Designing a minibinder against a CinA domain protein

The target is the competence/damage-inducible protein CinA domain protein from Porphyromonas.

Target sequence: MDNPVISELAKLLTERGLTLATAESCTGGTIASALTHCPGTSTFFRGSVVAYQNDIKIRLLGVSQADIESHTVVSEPVARSMAVGVCRLLDANIGIATTGIAGPSGGSDLVPVGTVWIALVIGEDTFAHCLHLSGTREEVIAQATDQALLTIFDLCKNKL

Starting binder sequence: GPPRTIEEAIEFLAEQLRDGNVLSVLERLRERFSDEEIDEIAERGLELAKRIAEEEGLSKDEVDQYLFNFRLFRLALEYYEPRR

This is the structural model for those sequences.
């Protein structure tokens, strides 16, 4: 295991009896994949929704079409709704969502390539954070994945 | 160019963490500096970031996100290794 963030997160969640679910768009399942490479992940990891299309976000995660239209799919309200929705859908204590533009195309002046919203639900609280990442498509996805894992660990460590 | 001195790295870190680009900055600094030096850079960079936030009149939300990025950076310094 090359990333102690995951092993420390696993210890923390297991000690507290807490469960985690992920809702991934631009990261495409890489957060879930990183988690499942850690032995014992089934103790805390409920599963993942790869909500790559808008209608999947709406149908499965309860994202509103109005939010997509008003704020774009890469936005704070959409990311928050995805995190809340995946917790509800998968019966998890903690949910994390990613939505963004990994590139090399698909950006705009308002939402440039490398923009990634991360949202996290812990208990009754939600958090959202916007990243402005650089690099190739693969580098943006990898950075978003690792920053999402670090964000889960930090917020769980400090909120729990 | 890339930061070559601790003073340049402090400014670089404070600038970069406004965008939330925590892990890329850490990897960049590790090319030049030891983790012990990066710890000093982070401590002094946080003090610089507080002055920047005050001087530029950043909103409460902007300050909170900026300081959160420093907290993530310190956590990453302790726990993060790049995946292959």

All structures and effects on binding described here are computed estimates, and none has been tested by experiment.

Provided L23D+R71K is present, the binder's hold on the target is predicted to loosen greatly. In the starting design, our first parent, binder L23 rests against target D146 and Q147. Aspartate gives up that packing and puts a negative charge beside D146, a likely source of repulsion. Binder K71 keeps the salt bridge that arginine makes with target D154, so position 23 is the stronger suspect, though the two changes are not separated.

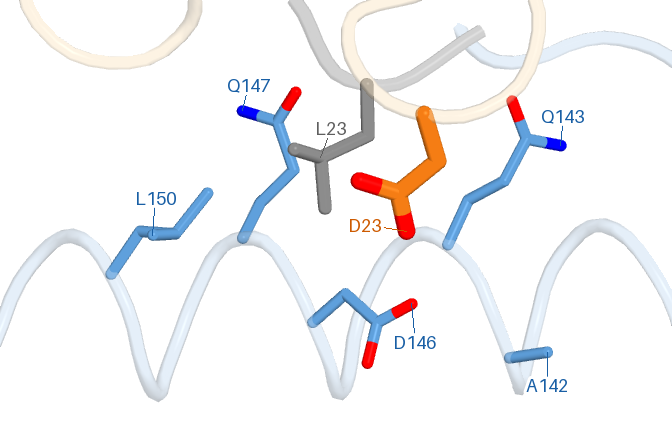
L23D is shown near target Q143, D146, Q147 and L150, with the old side chain gray, the new one orange and target residues blue. Here and below, any dashes link polar atoms that lie close in one sampled model; the discussion ignores those that don't recur across predictions.

The next variant modeled is Q65M+Y80G, and it appears to impair binding. Methionine in the binder's fourth helix lies against target H129, much as glutamine does. In the binder's tail, Y80 packs against target D146 and hydrogen-bonds to it, whereas glycine has no side chain and makes no lasting contact. That loss may explain the decline, and the parent stays.

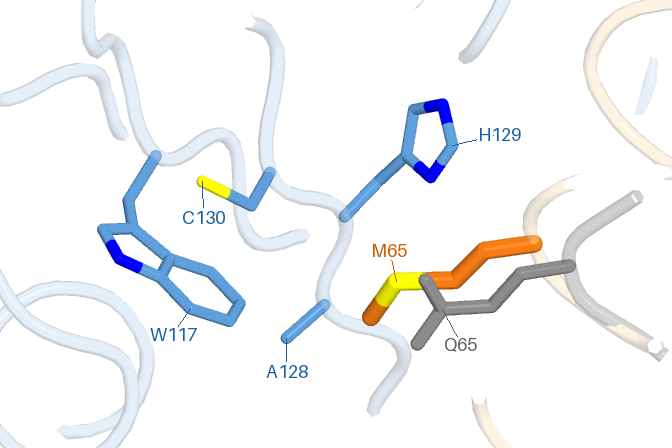
Q65M is shown with target W117, A128, H129 and C130.

The D19H+L72V variant is predicted to bind less avidly than the parent. Binder D19, in the first helix, forms a backbone-to-backbone hydrogen bond with H132 on a target strand, but histidine only grazes that strand. Binder L72 spans target L150 and D154, while the shorter valine reaches only L150. Either loss could be responsible.

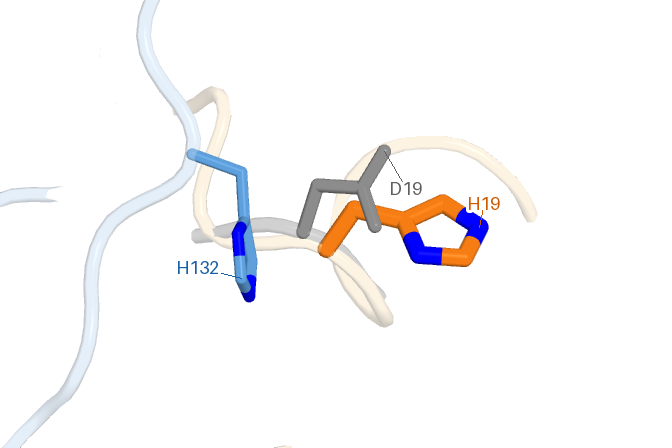
D19H is shown beside target H132.

Our model estimates that R71F+L75A sharply diminishes binding. Phenylalanine cannot reproduce the salt bridge from binder R71 to target D154. One helical turn along, binder L75 covers target L150, F153 and D154, and alanine retains only D154. The variant thus gives up both a charge pair and hydrophobic packing, and new hydrogen bonds elsewhere evidently do not compensate.

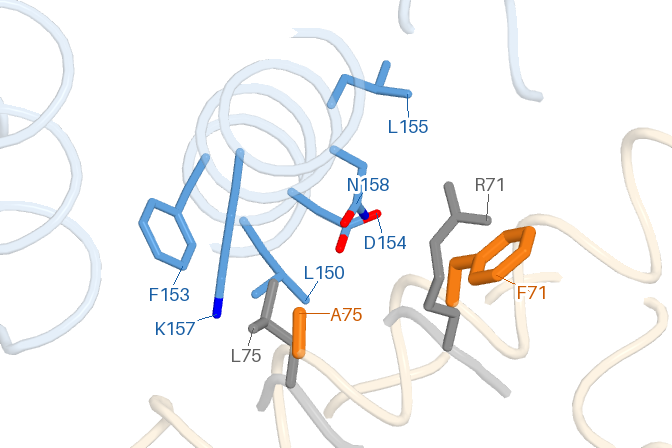
R71F and L75A are shown with target L150, F153, D154 and K157.

With Q65N+Y79D, the binder is expected to hold the target far less firmly. Binder N65 still touches target H129 and even adds a hydrogen bond to it. Binder Y79, however, packs against target E8 and F153, and aspartate hardly reaches the surface. A short, charged side chain probably suits this largely hydrophobic patch poorly. We still have the starting design as parent.

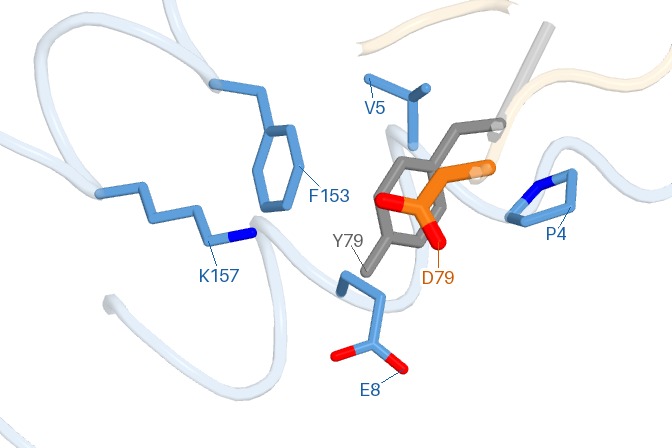
Y79D is shown with target P4, V5, E8 and F153.

Provided the binder carries F68L+Y79L, its hold is predicted to tighten. Binder L68 keeps the phenylalanine's contact with target H129 but lets go of L155. Binder L79 shifts from target E8 and F153 to P4 and V5, nonpolar partners well suited to leucine. Elsewhere, binder N21 gains a hydrogen bond to the backbone of target S134, S24 gains one to target Q143, and V22 settles against target Q147, although binder R83 loses its salt bridge to target D146. Neither substitution can take sole credit, and both pass into the new parent.

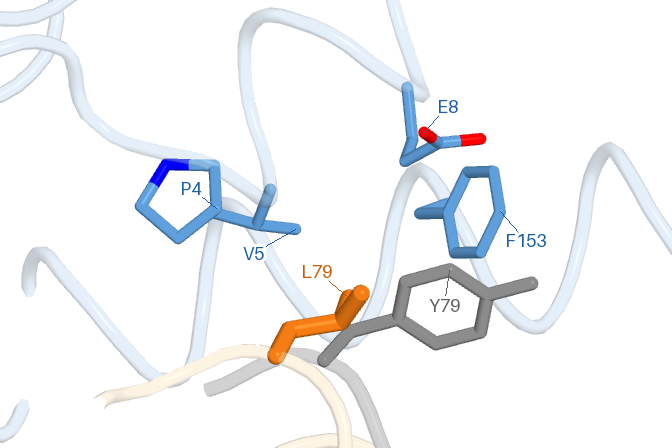
Y79L is shown with target P4, V5, E8 and F153.

Modeled next is V22S+L72N, which appears to impair binding severely. Binder V22, in the second helix, packs against target Q147, which serine scarcely touches. Binder N72 stays on target L150 and hydrogen-bonds to T151, but loses the leucine's contact with D154. Polar groups pay a price for shedding water, so the new bond probably cannot make up for the lost nonpolar packing.

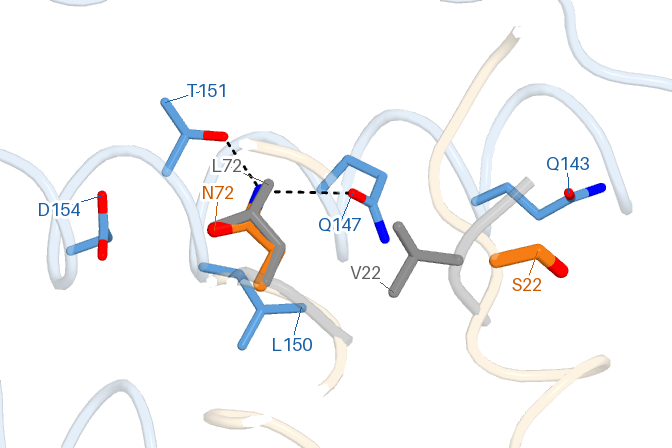
V22S and L72N are shown with target Q147, L150, T151 and D154.

The D61E variant is expected to bind about as well as the parent. Neither aspartate nor glutamate at this position in the binder's fourth helix makes a steady contact with the target. Lengthening the side chain while keeping its charge seems to matter little here, and D61 is retained.

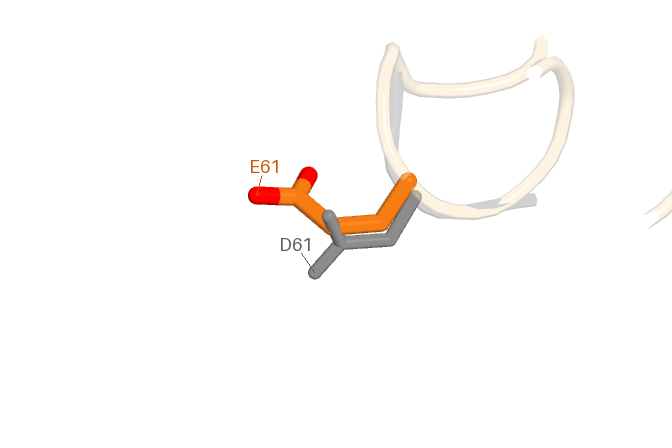
D61E is shown, with no target residue close enough to be drawn.

By our model's estimate, D19T+L23N diminishes binding. Binder T19 preserves both the backbone bond and the packing with target H132. Binder N23 still packs on target D146 and adds a hydrogen bond to it. These direct contacts do not explain the decline. The cost may lie in the binder residues between them, since G20 and V22 lose contacts with target Q147, and N21 loses its bond to target S134.

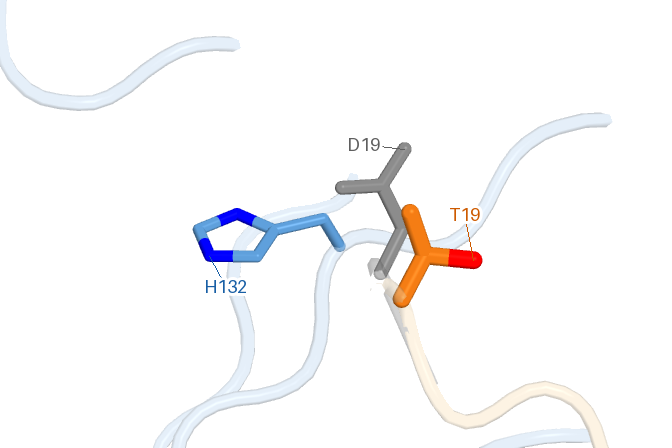
D19T is shown beside target H132.

With L23M+Q65G, the modeled binder holds the target more firmly. Binder M23 packs against target D146 as leucine does, while G65 all but gives up the glutamine's contact with target H129. The contacts offer no clear reason for the gain. Methionine's flexible, uncharged side chain may fit better, but the benefit could also come from the glycine. Both are carried into the new parent.

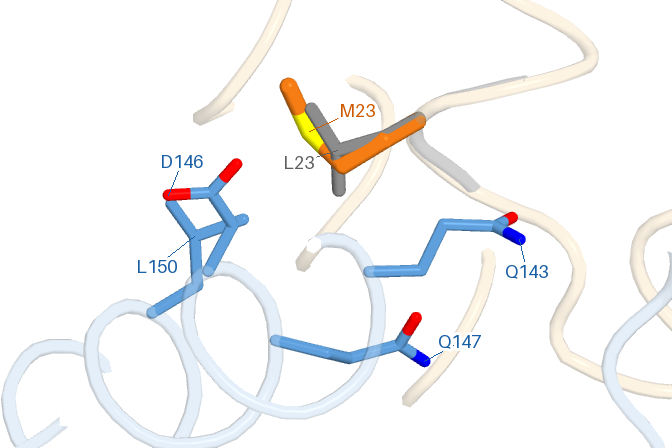
L23M is shown with target Q143, D146, Q147 and L150.

Provided D19N+V22N is present, the binder's hold is expected to loosen greatly. Binder N19 keeps the aspartate's contacts with target H132, while N22 trades the valine's packing on target Q147 for a hydrogen bond. Nearby, binder N21 loses its bonds to the backbone of target H132 and S134 and its packing on L133. Taken with the serine variant, this suggests that V22 helps seat the neighboring loop, though it is never changed alone.

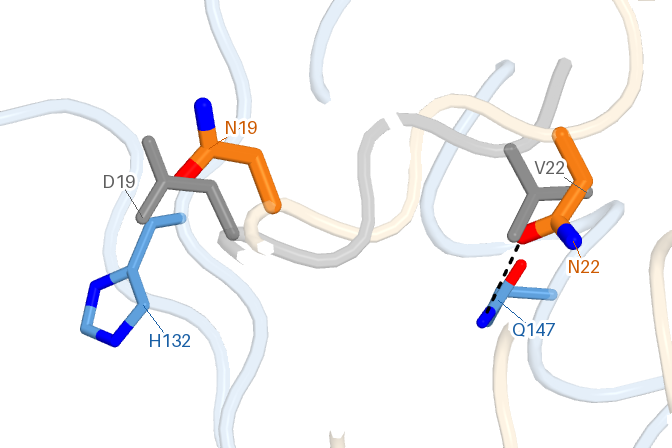
D19N and V22N are shown with target H132 and Q147.

What is modeled in this case is I10V+L46R, and it appears to leave binding essentially unaffected. These positions lie in the binder's first and third helices, and neither engages the target before or after substitution. That probably explains why even a new charge is tolerated. The parent is unchanged.

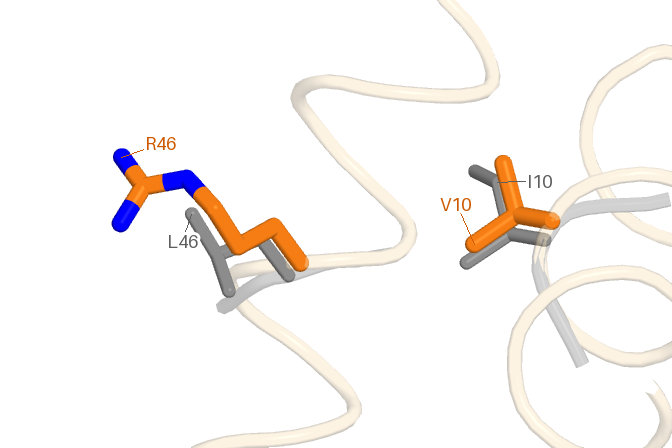
I10V and L46R are shown, with no target residue near enough to be drawn.

The G20W+N21F variant is predicted to bind far less avidly than the parent. In this binder loop, the G20 backbone hydrogen-bonds to target Q147, while N21 bonds to the backbone of target H132 and S134 and packs on L133. Tryptophan only brushes the target, and phenylalanine, with no polar side-chain group, lies against target Q143 and D146 instead. Binder V22, M23 and S24 lose contacts too, suggesting that the bulky rings dislodge the whole segment.

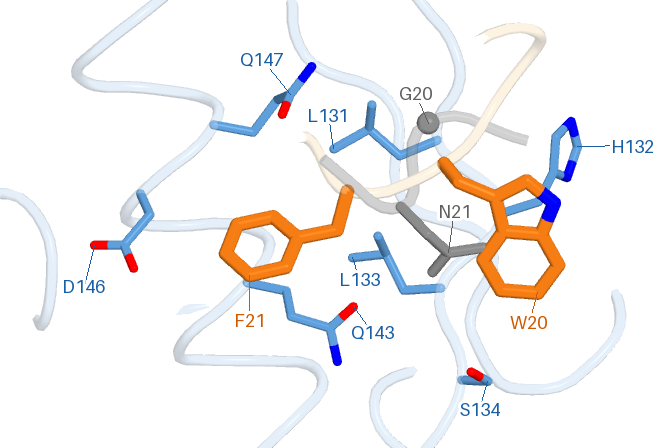
G20W and N21F are shown with target H132, L133, S134, Q143, D146 and Q147.

Our model estimates that L75V does not appreciably change binding. In the parent, binder L75 touches target F153 and D154, whereas valine touches L150 and F153. Unlike the earlier alanine, it still covers the hydrophobic patch, which may be why the smaller side chain suffices. Leucine stays in the parent.

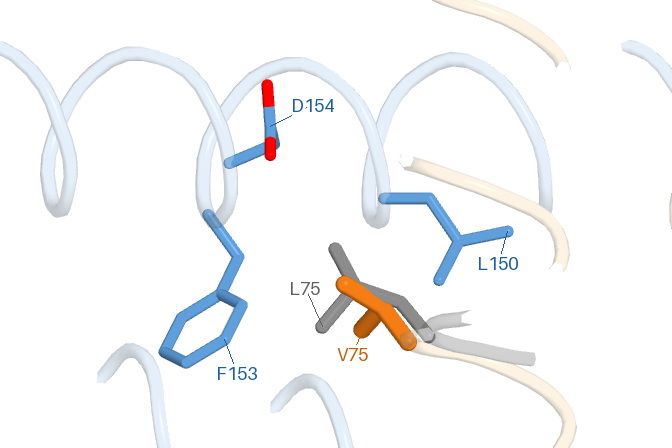
L75V is shown with target L150, F153 and D154.

With D19G, the binder is predicted to hold the target more firmly, and the substitution is kept. Glycine loses the aspartate's packing on target H132 but preserves the backbone-to-backbone bond, so the side chain is dispensable. Binder L75 shifts from target D154 to L150 and Y80 gains packing on target N3, while binder G20 loses its bond to target Q147. Glycine's backbone freedom may ease the turn into the loop, something histidine, threonine and asparagine would offer less of.

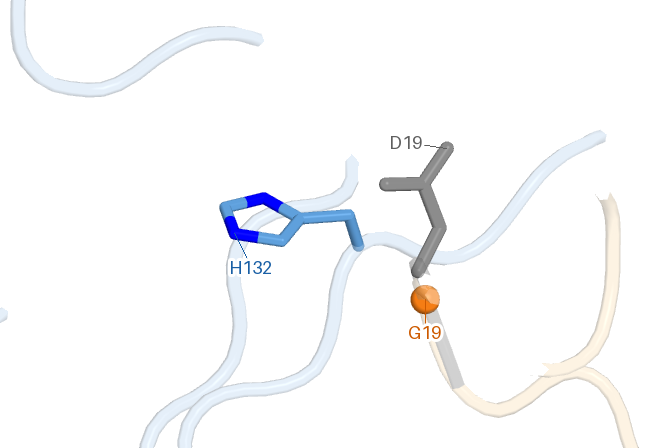
D19G is shown beside target H132.

The best design overall is therefore D19G+L23M+Q65G+F68L+Y79L. It has a confidently modeled interface and is predicted to bind far better than the starting design.

Final binder sequence: GPPRTIEEAIEFLAEQLRGGNVMSVLERLRERFSDEEIDEIAERGLELAKRIAEEEGLSKDEVDGYLLNFRLFRLALELYEPRR

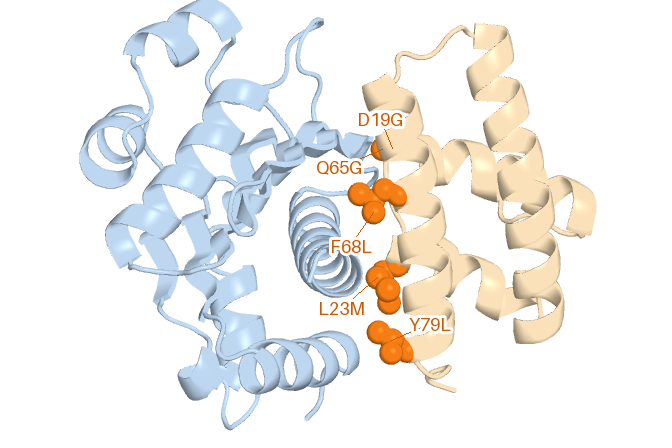
The final complex is shown with the target pale blue, the binder pale orange and the side chains that differ from the start as orange spheres.

The predictions favor a binder that engages this target through two segments. The first, binder positions 19 to 24, combines G19 for backbone pairing with target H132, a compact G20, and N21 for hydrogen bonds to the backbone of target H132 and S134. It continues with nonpolar V22 and M23 against target Q147 and D146, and S24 bonded to target Q143.

The second is the binder's fourth helix and tail. L68 and N69 meet target H129, and R71 supplies a positive charge for target D154. Leucine at 72 and leucine or valine at 75 cover the patch around target L150 and F153, while L79 and Y80 lie against target P4 and V5. Position 65 can do without a side chain.

The predictions argue against a negative charge beside target D146, bulky rings at binder 20 and 21, polar residues at 22, 23, 72 or 79, and stripping back the side chains at 75 or 80. Those warnings come from paired substitutions, so individual blame is uncertain. Across the variants, an added hydrogen bond seldom appears to repay lost packing.